Client: The target is endoribonuclease YbeY from Collinsella.

Target sequence: MDVLISNEDELVVPISNEEIAAVVEEVLRADGVTRACRVSVSIVDADEIRGLNAAWRDIDTPTDVLSFECDDIDDDMIPADEPVELGDVILCPAVIEQQAPQFDTTFEEEFRLMLVHGACHLLGFDHIDPEEARAMEARELEILQELARKRGDDPNRVTIGPTTSHQEDASFC

Starting minibinder sequence: QLEFPRAVQTLMRRALAEFLASGGKPLAPAPANSVKVYDSRDPGLTEFPVDVEREDDGRYRFTFVRVRER

Predicted complex (target, then binder):
């Protein structure tokens, strides 16, 4: 597993590079991934992520995270001795920090959630319909609970209900 | 300062290799030749197949063409 982390402008992030890599590794582990993968995590300012969002999605605003998926994890045409190039998770800590109060999360909690969410997209998770949204949210919660357990924190205090999907989901915790 | 995401760079490199191996034929659109872009809270993805052309001055042009309604 190869997690490549870029923060060229030395922006303030609430967790270490070691924890960023550990989060991505847990996302892959929770999905049962055993083959070698490469994931790139890029920390960028609001102007840079706005430029990417405008160029690739026609939305000229900053956003919290963008995922650029390359290889499909299930592509059996990739030689077993080559890593799967899953793609990029591009995070904007300024947007993440600004939005966290809206979801009753800390900067650290919201950053970790956005990192997990973006990495799940690289594995093909999406939330187009309610069943997919529930499955993705359930996976994200499981990952965050395991990470909390590994930190020695109480996994039962982890929640993603108000922060990760459509507001009308009646199953909020 | 602005670098392409690694996924885009990987697809450009692979597209060029395939283009050269074919003797300069256009690549067929395929999922394996596409980057898929997701936002955090908006469902769905935008897909961009890559294509390669040789320009008159010897440079290569890479085009990422959006597939909007699939």
């Amino acid at each position: 597993m190869d997690v490549l982390i870029s923060n060229e402008d030395e922006l303030v992030v609430p967790i270490s590079n070691e924890e960023i890599a550990a989060v991505v590794e847990e996302v892959l582990r929770a999905d049962g991934v055993t083959r070698a993968c490469r994931v790139s995590v890029s920390i960028v300012d609001a102007d840079e992520i706005r430029g990417l969002n405008a160029a690739w999605r026609d939305i000229d605003t900053p956003t919290d995270v963008l995922s650029f998926e390359c290889d499909d994890i299930d592509d059996d045409m990739i030689p077993a001795d080559e890593p799967v190039e899953l793609g990029d998770v591009i995070l904007c800590p300024a947007v993440i920090e600004q939005q966290a109060p809206q979801f009753d999360t800390t900067f650290e909690e919201e950053f970790r959630l956005m990192l997990v969410h973006g990495a799940c997209h690289l594995l093909g998770f999406d939330h187009i319909d309610p069943e997919e949204a529930r499955a993705m949210e359930a996976r994200e919660l499981e990952i965050l609970q395991e990470l909390a357990r590994k930190r020695g924190d109480d996994p039962n205090r982890v929640t993603i209900g108000p922060t990760t999907s459509h507001q009308e989901d009646a199953s909020f915790c | 300062q602005l670098e392409f995401p690694r996924a885009v760079q990987t697809l450009m490199r692979r597209a060029l290799a395939e283009f050269l191996a074919s003797g300069g034929k256009p690549l067929a659109p395929a999922p394996a030749n596409s980057v898929k872009v997701y936002d955090s809270r908006d469902p769905g993805l935008t897909e961009f197949p890559v294509d390669v052309e040789r320009e008159d001055d010897g440079r290569y042009r890479f085009t990422f063409v959006r597939v909007r309604e699939r």

Consultant: Every structure and every effect on binding discussed here comes from computation, not experiment.

Client: Is A7M/F64W in the binder favourable or unfavourable for binding?

Consultant: Strongly unfavourable, by prediction. In the binder's helix, A7 sits against target F68 and C70. Methionine loses F68 and reaches toward target R38, E85 and G87. Binder position 64 meets target W56 with either ring. Extra bulk may fit poorly, but neither mutation can be blamed alone. The starting sequence remains the working design.

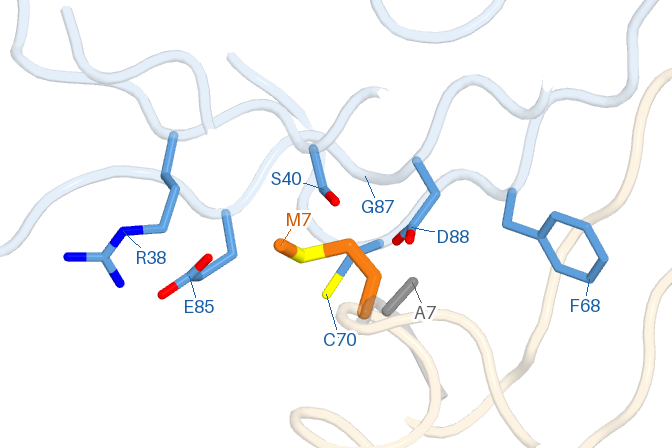
A7M near target R38, F68, C70 and E85, with the old side chain gray, the new one orange and target residues blue. In every panel, a dashed line is a polar contact in that particular model; the text follows the consensus of the predictions, so the two can differ.

Client: In which direction does F48W push binding?

Consultant: Upward, in the model. F48, on the binder's second strand, already rests against target W56. Tryptophan keeps that contact and adds a hydrogen bond to the W56 backbone. Its ring NH is a donor that phenylalanine lacks, which probably explains the gain. F48W joins the working design.

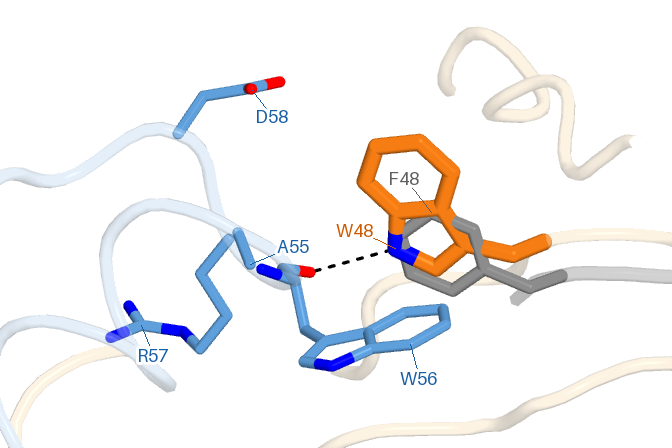
F48W beside target A55, W56, R57 and D58.

Client: Does R6M/R66V improve recognition of the target?

Consultant: No, predicted recognition worsens sharply. Methionine preserves the contacts that helix position 6 makes with target L4, S40 and D88. On the third strand, valine removes the salt bridge from binder R66 to target D58. That lost charge pair is a plausible cause, though the mutations come together.

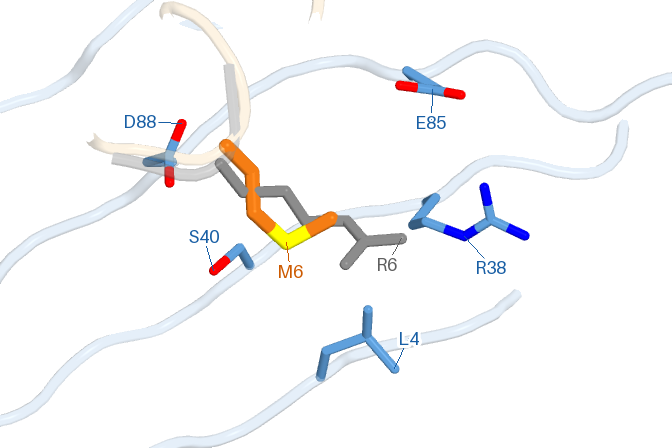
R6M among target L4, R38, S40 and D88.

Client: Frankly, is R6L/R66N bad news for binding?

Consultant: Yes, binding is expected to suffer. Leucine keeps the backbone hydrogen bond to target D88 but loses target L4 and S40. Asparagine, short and neutral, only grazes target D58. Either loss could matter, and the working design keeps both arginines.

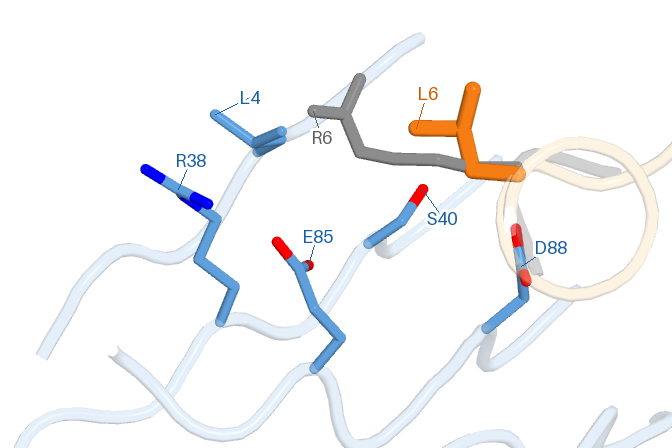
R6L with target L4, S40 and D88.

Client: Weaker or stronger with E3D?

Consultant: Neither, as computed. Binder loop residue E3 lies near the similarly negative target E8, while the shorter aspartate has no lasting contact. Relieving that repulsion apparently counts for little, so E3 stays.

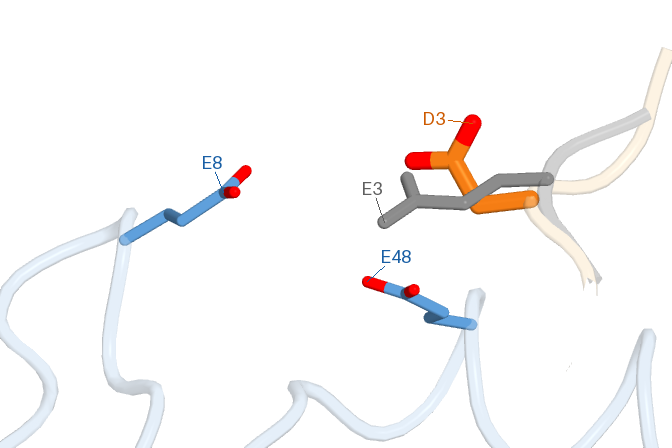
E3D near target E8 and E48.

Client: Does P49G favour binding or disfavour it?

Consultant: The prediction favours it. Neither residue at this second-strand position steadily touches the target, and some contacts elsewhere disappear, so the contacts don't explain the gain. Removing proline might relax the backbone beside binder W48. P49G is carried forward.

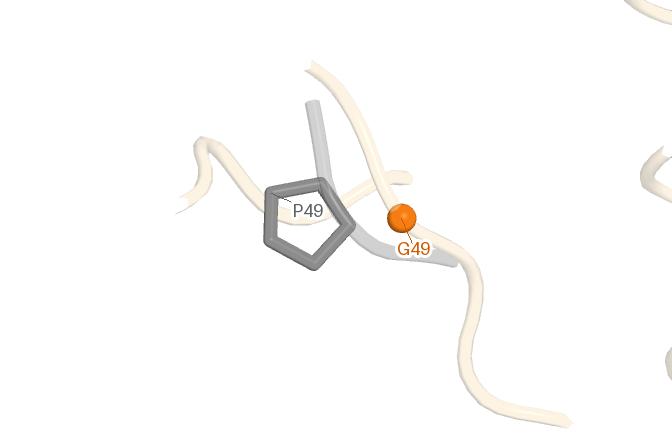
P49G, with no target residue close enough to be drawn.

Client: Is V37A/Y38F favourable or unfavourable?

Consultant: Very unfavourable for modelled binding. Both sit on the binder's first strand, which pairs with the target strand carrying S67 and E69. Alanine loses valine's contact with target W56. Phenylalanine keeps the backbone pairing but, lacking a hydroxyl, loses the hydrogen bond to target E69, and contact with target D126 goes too. The side chains seem to matter beyond the pairing, though their shares can't be separated. The mutant is dropped.

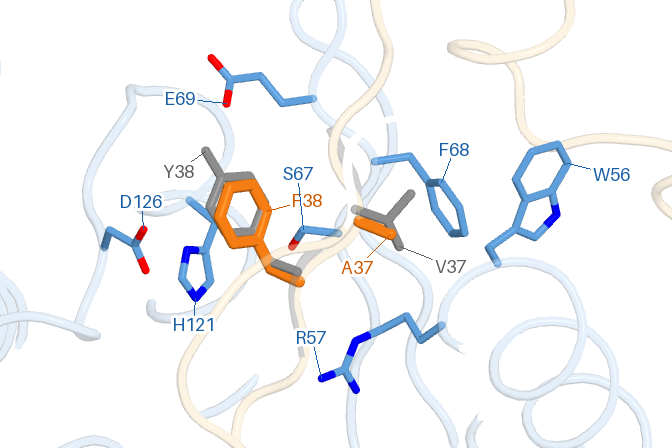
V37A/Y38F with target W56, S67, F68, E69 and D126.

Client: Which way does S40K push binding?

Consultant: Downward, by prediction. Binder S40, in the loop after the first strand, hydrogen-bonds to target D64. Lysine makes a salt bridge there and reaches target M114 and H117. Fitting a long, charged chain into this spot may cost more than those contacts repay, so serine stays.

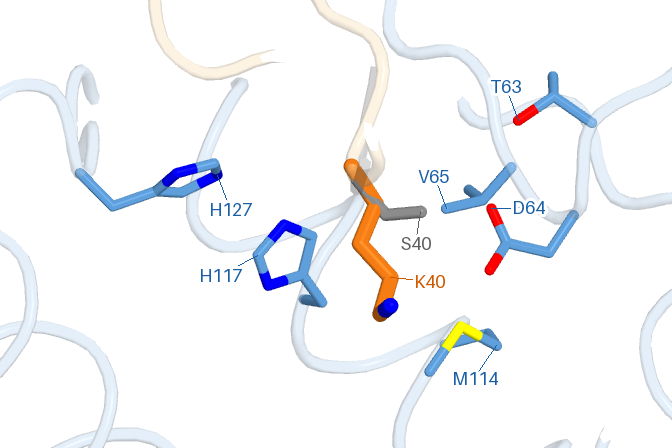
Binder S40K near target D64, M114 and H117.

Client: Does V37R confer better recognition?

Consultant: No, computed recognition is far worse. Valine nestles among target W56, R57 and F68, whereas arginine merely brushes target S67. Binder D39 and G44 also lose contacts. A long, positive side chain probably suits neither the aromatic patch nor the charge of target R57. The working design keeps valine.

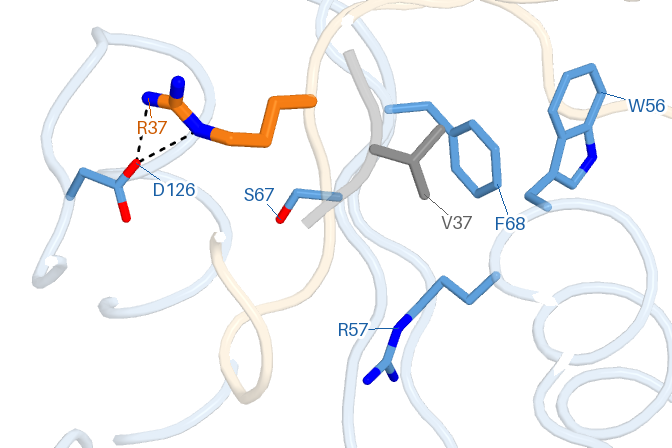
V37R with target W56, R57, S67 and F68.

Client: Is A30S/R66K bad news for binding?

Consultant: No, good news: predicted binding rises. Binder loop position 30 has no stable contact either way. R66 no longer holds target D58 steadily in the working design, and lysine restores that salt bridge. Binder R70 also gains a salt bridge to target D126 and contact with I128. These may explain the improvement, but neither mutation is tested alone. Both are carried forward.

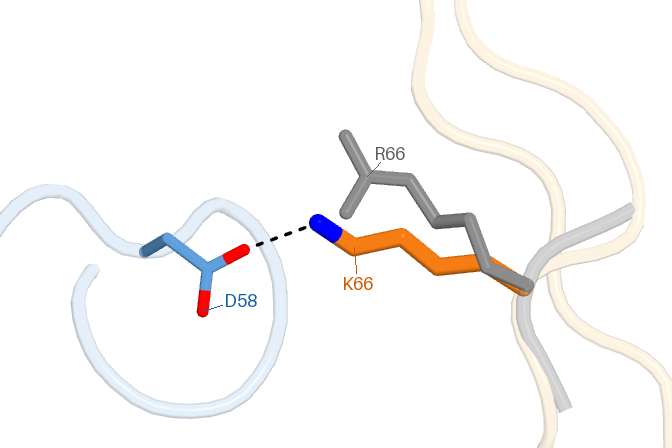
R66K beside target D58.

Client: Is the binder weaker or stronger with A7R?

Consultant: Neither, in the model. Arginine gains a salt bridge to target E85 and a hydrogen bond to target S40, but leaves target F68 and approaches the positive target R38. Neighbouring contacts shift too. Gains and losses seem to cancel, and alanine stays.

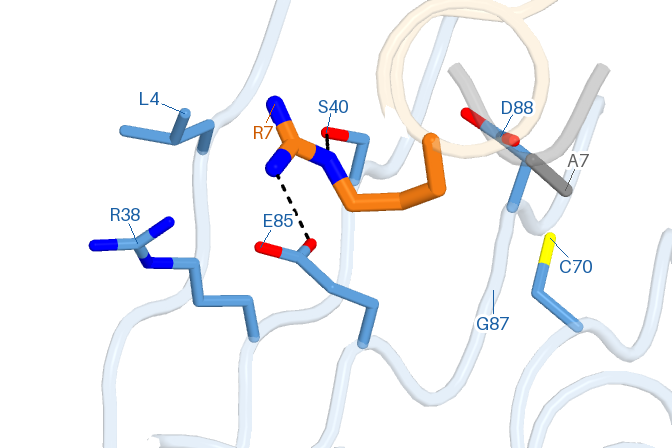
A7R among target R38, S40, E85 and D88.

Client: Does R70F favour or disfavour binding?

Consultant: It is predicted to disfavour it. The binder's terminal residue still touches target I128 as phenylalanine, but cannot form a salt bridge with target D126. Binder P43 also loses its contact with I128. Charge appears more useful here than a ring, so R70 stays.

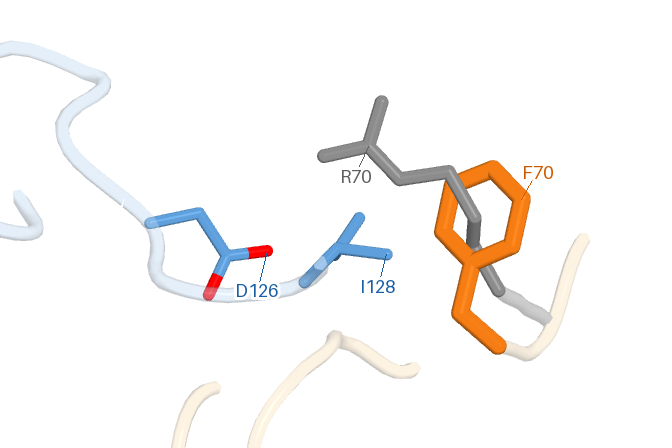
R70F beside target D126 and I128.

Client: Would you call R6A/T46I favourable or unfavourable?

Consultant: Neither; the prediction looks neutral. Alanine loses target L4 and S40 but keeps the backbone bond to D88. On the second strand, isoleucine settles against target R57, while binder D39 and R70 lose salt bridges. Either the side chain at position 6 matters little or the mutations offset each other. Neither is kept.

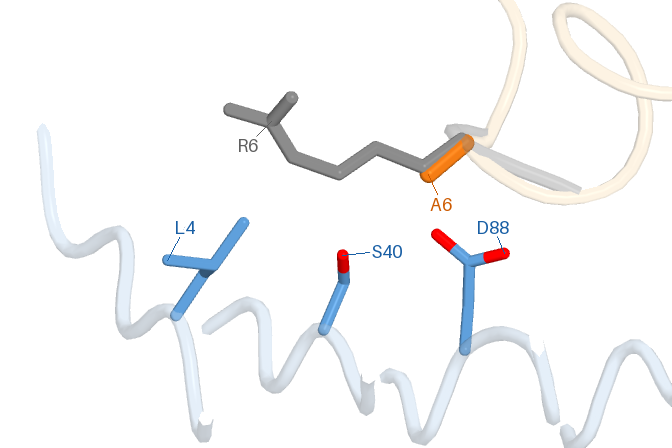
R6A with target L4, S40 and D88.

Client: Where does R6K/V67L push binding?

Consultant: Upward, as computed. Lysine retains target S40 and the backbone bond to D88 while letting go of L4. Binder position 67, on the third strand, makes no persistent contact before or after. The contacts offer no clear explanation, and the credit can't be divided. Both enter the working design.

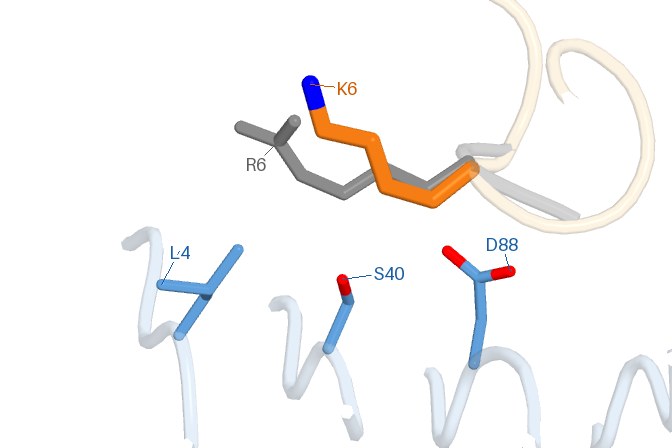
R6K with target L4, S40 and D88.

Client: Does R41W improve recognition?

Consultant: No, predicted recognition is about the same. Binder loop residue R41 hydrogen-bonds to target Q99 and, backbone to backbone, to E168. Tryptophan instead bonds to target D64 and lies against Q99, F103 and H166. It looks like an even trade, and arginine stays.

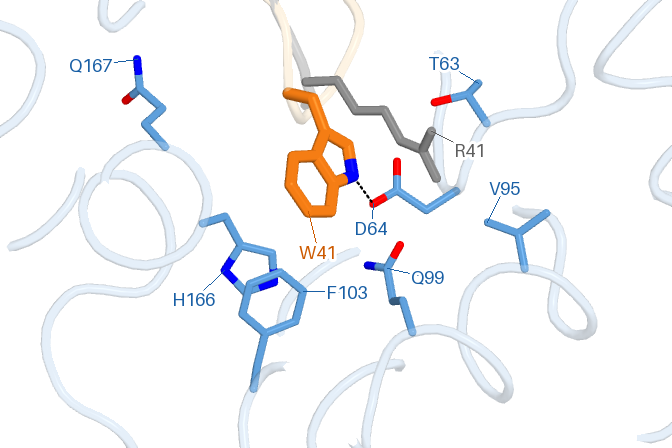
R41W near target D64, Q99, F103 and H166.

Client: Plainly, is P43F bad news?

Consultant: Yes, expected binding suffers badly. Binder P43 tucks against target H127, I128 and Q167. The mutant can't be placed reliably on the target, so its contacts are unknown. Proline's compact, rigid ring may shape this loop in a way phenylalanine cannot. It stays.

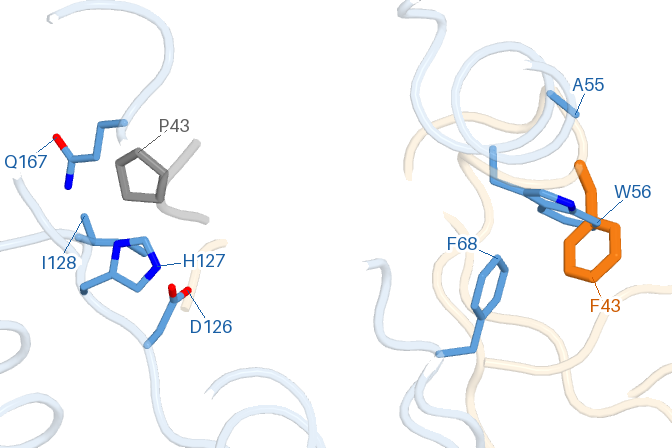
P43F laid onto the earlier design's pose, with target H127, I128 and Q167 among the residues drawn.

Client: Weaker or stronger with F4E?

Consultant: Neither, by prediction. F4, in the binder's opening loop, leans on target W56, which glutamate scarcely reaches. Meanwhile binder L2 gains contact with target E48, and binder E3 no longer sits near target E8. The ring's contact seems dispensable or compensated for. The mutation isn't kept.

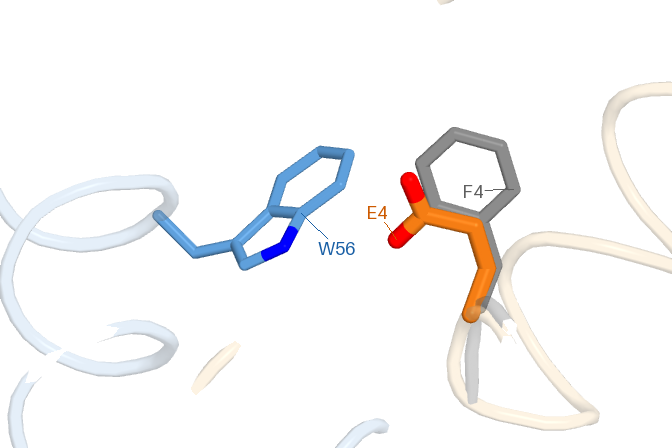
F4E beside target W56.

Client: Which design ranks best overall?

Consultant: The one carrying R6K/A30S/F48W/P49G/R66K/V67L. It is predicted to bind far better than the start, and its interface is modelled with confidence.

Final sequence: QLEFPKAVQTLMRRALAEFLASGGKPLAPSPANSVKVYDSRDPGLTEWGVDVEREDDGRYRFTFVKLRER

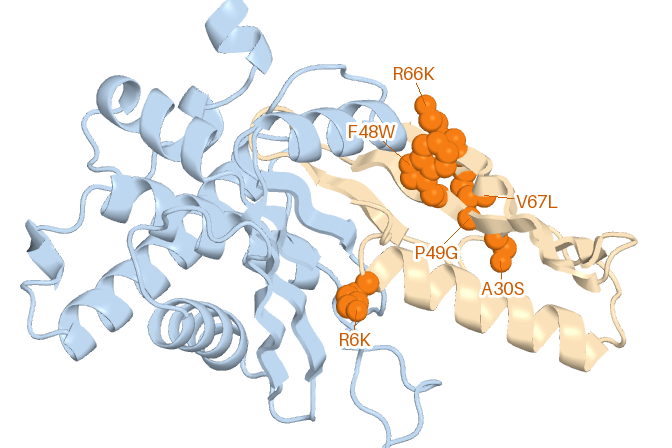
The whole final complex, with the target pale blue, the binder pale orange and side chains that differ from the start as orange spheres.

Client: What does this target want from a binder?

Consultant: The predictions favour a binder strand whose K36 and Y38 pair with the backbone of target E69 and S67. They prefer compact, hydrophobic valine at binder position 37, together with tyrosine at 38. Target W56 is surrounded by nonpolar binder side chains, including V8, V37, F64 and W48, the last also donating a hydrogen bond. Binder P5 and A7 cover target F68.

In the binder loop after that strand, the predictions favour a small hydrogen-bonding residue at 40 and proline at 43, while D39 and D42 pair with target R57. Positive side chains are preferred at binder positions 66 and 70, near target D58 and D126. Glycine is favoured over proline at binder position 49, and K6 with L67 is favoured as a pair, for reasons the contacts leave open.

Binder positions 3, 4 and 41 tolerate the substitutions tried, and 7 accepts arginine. The predictions argue against long, charged side chains at 37 or 40, phenylalanine at 43 or 70, the A7M/F64W combination, and removing the positive charges at 6 and 66 together.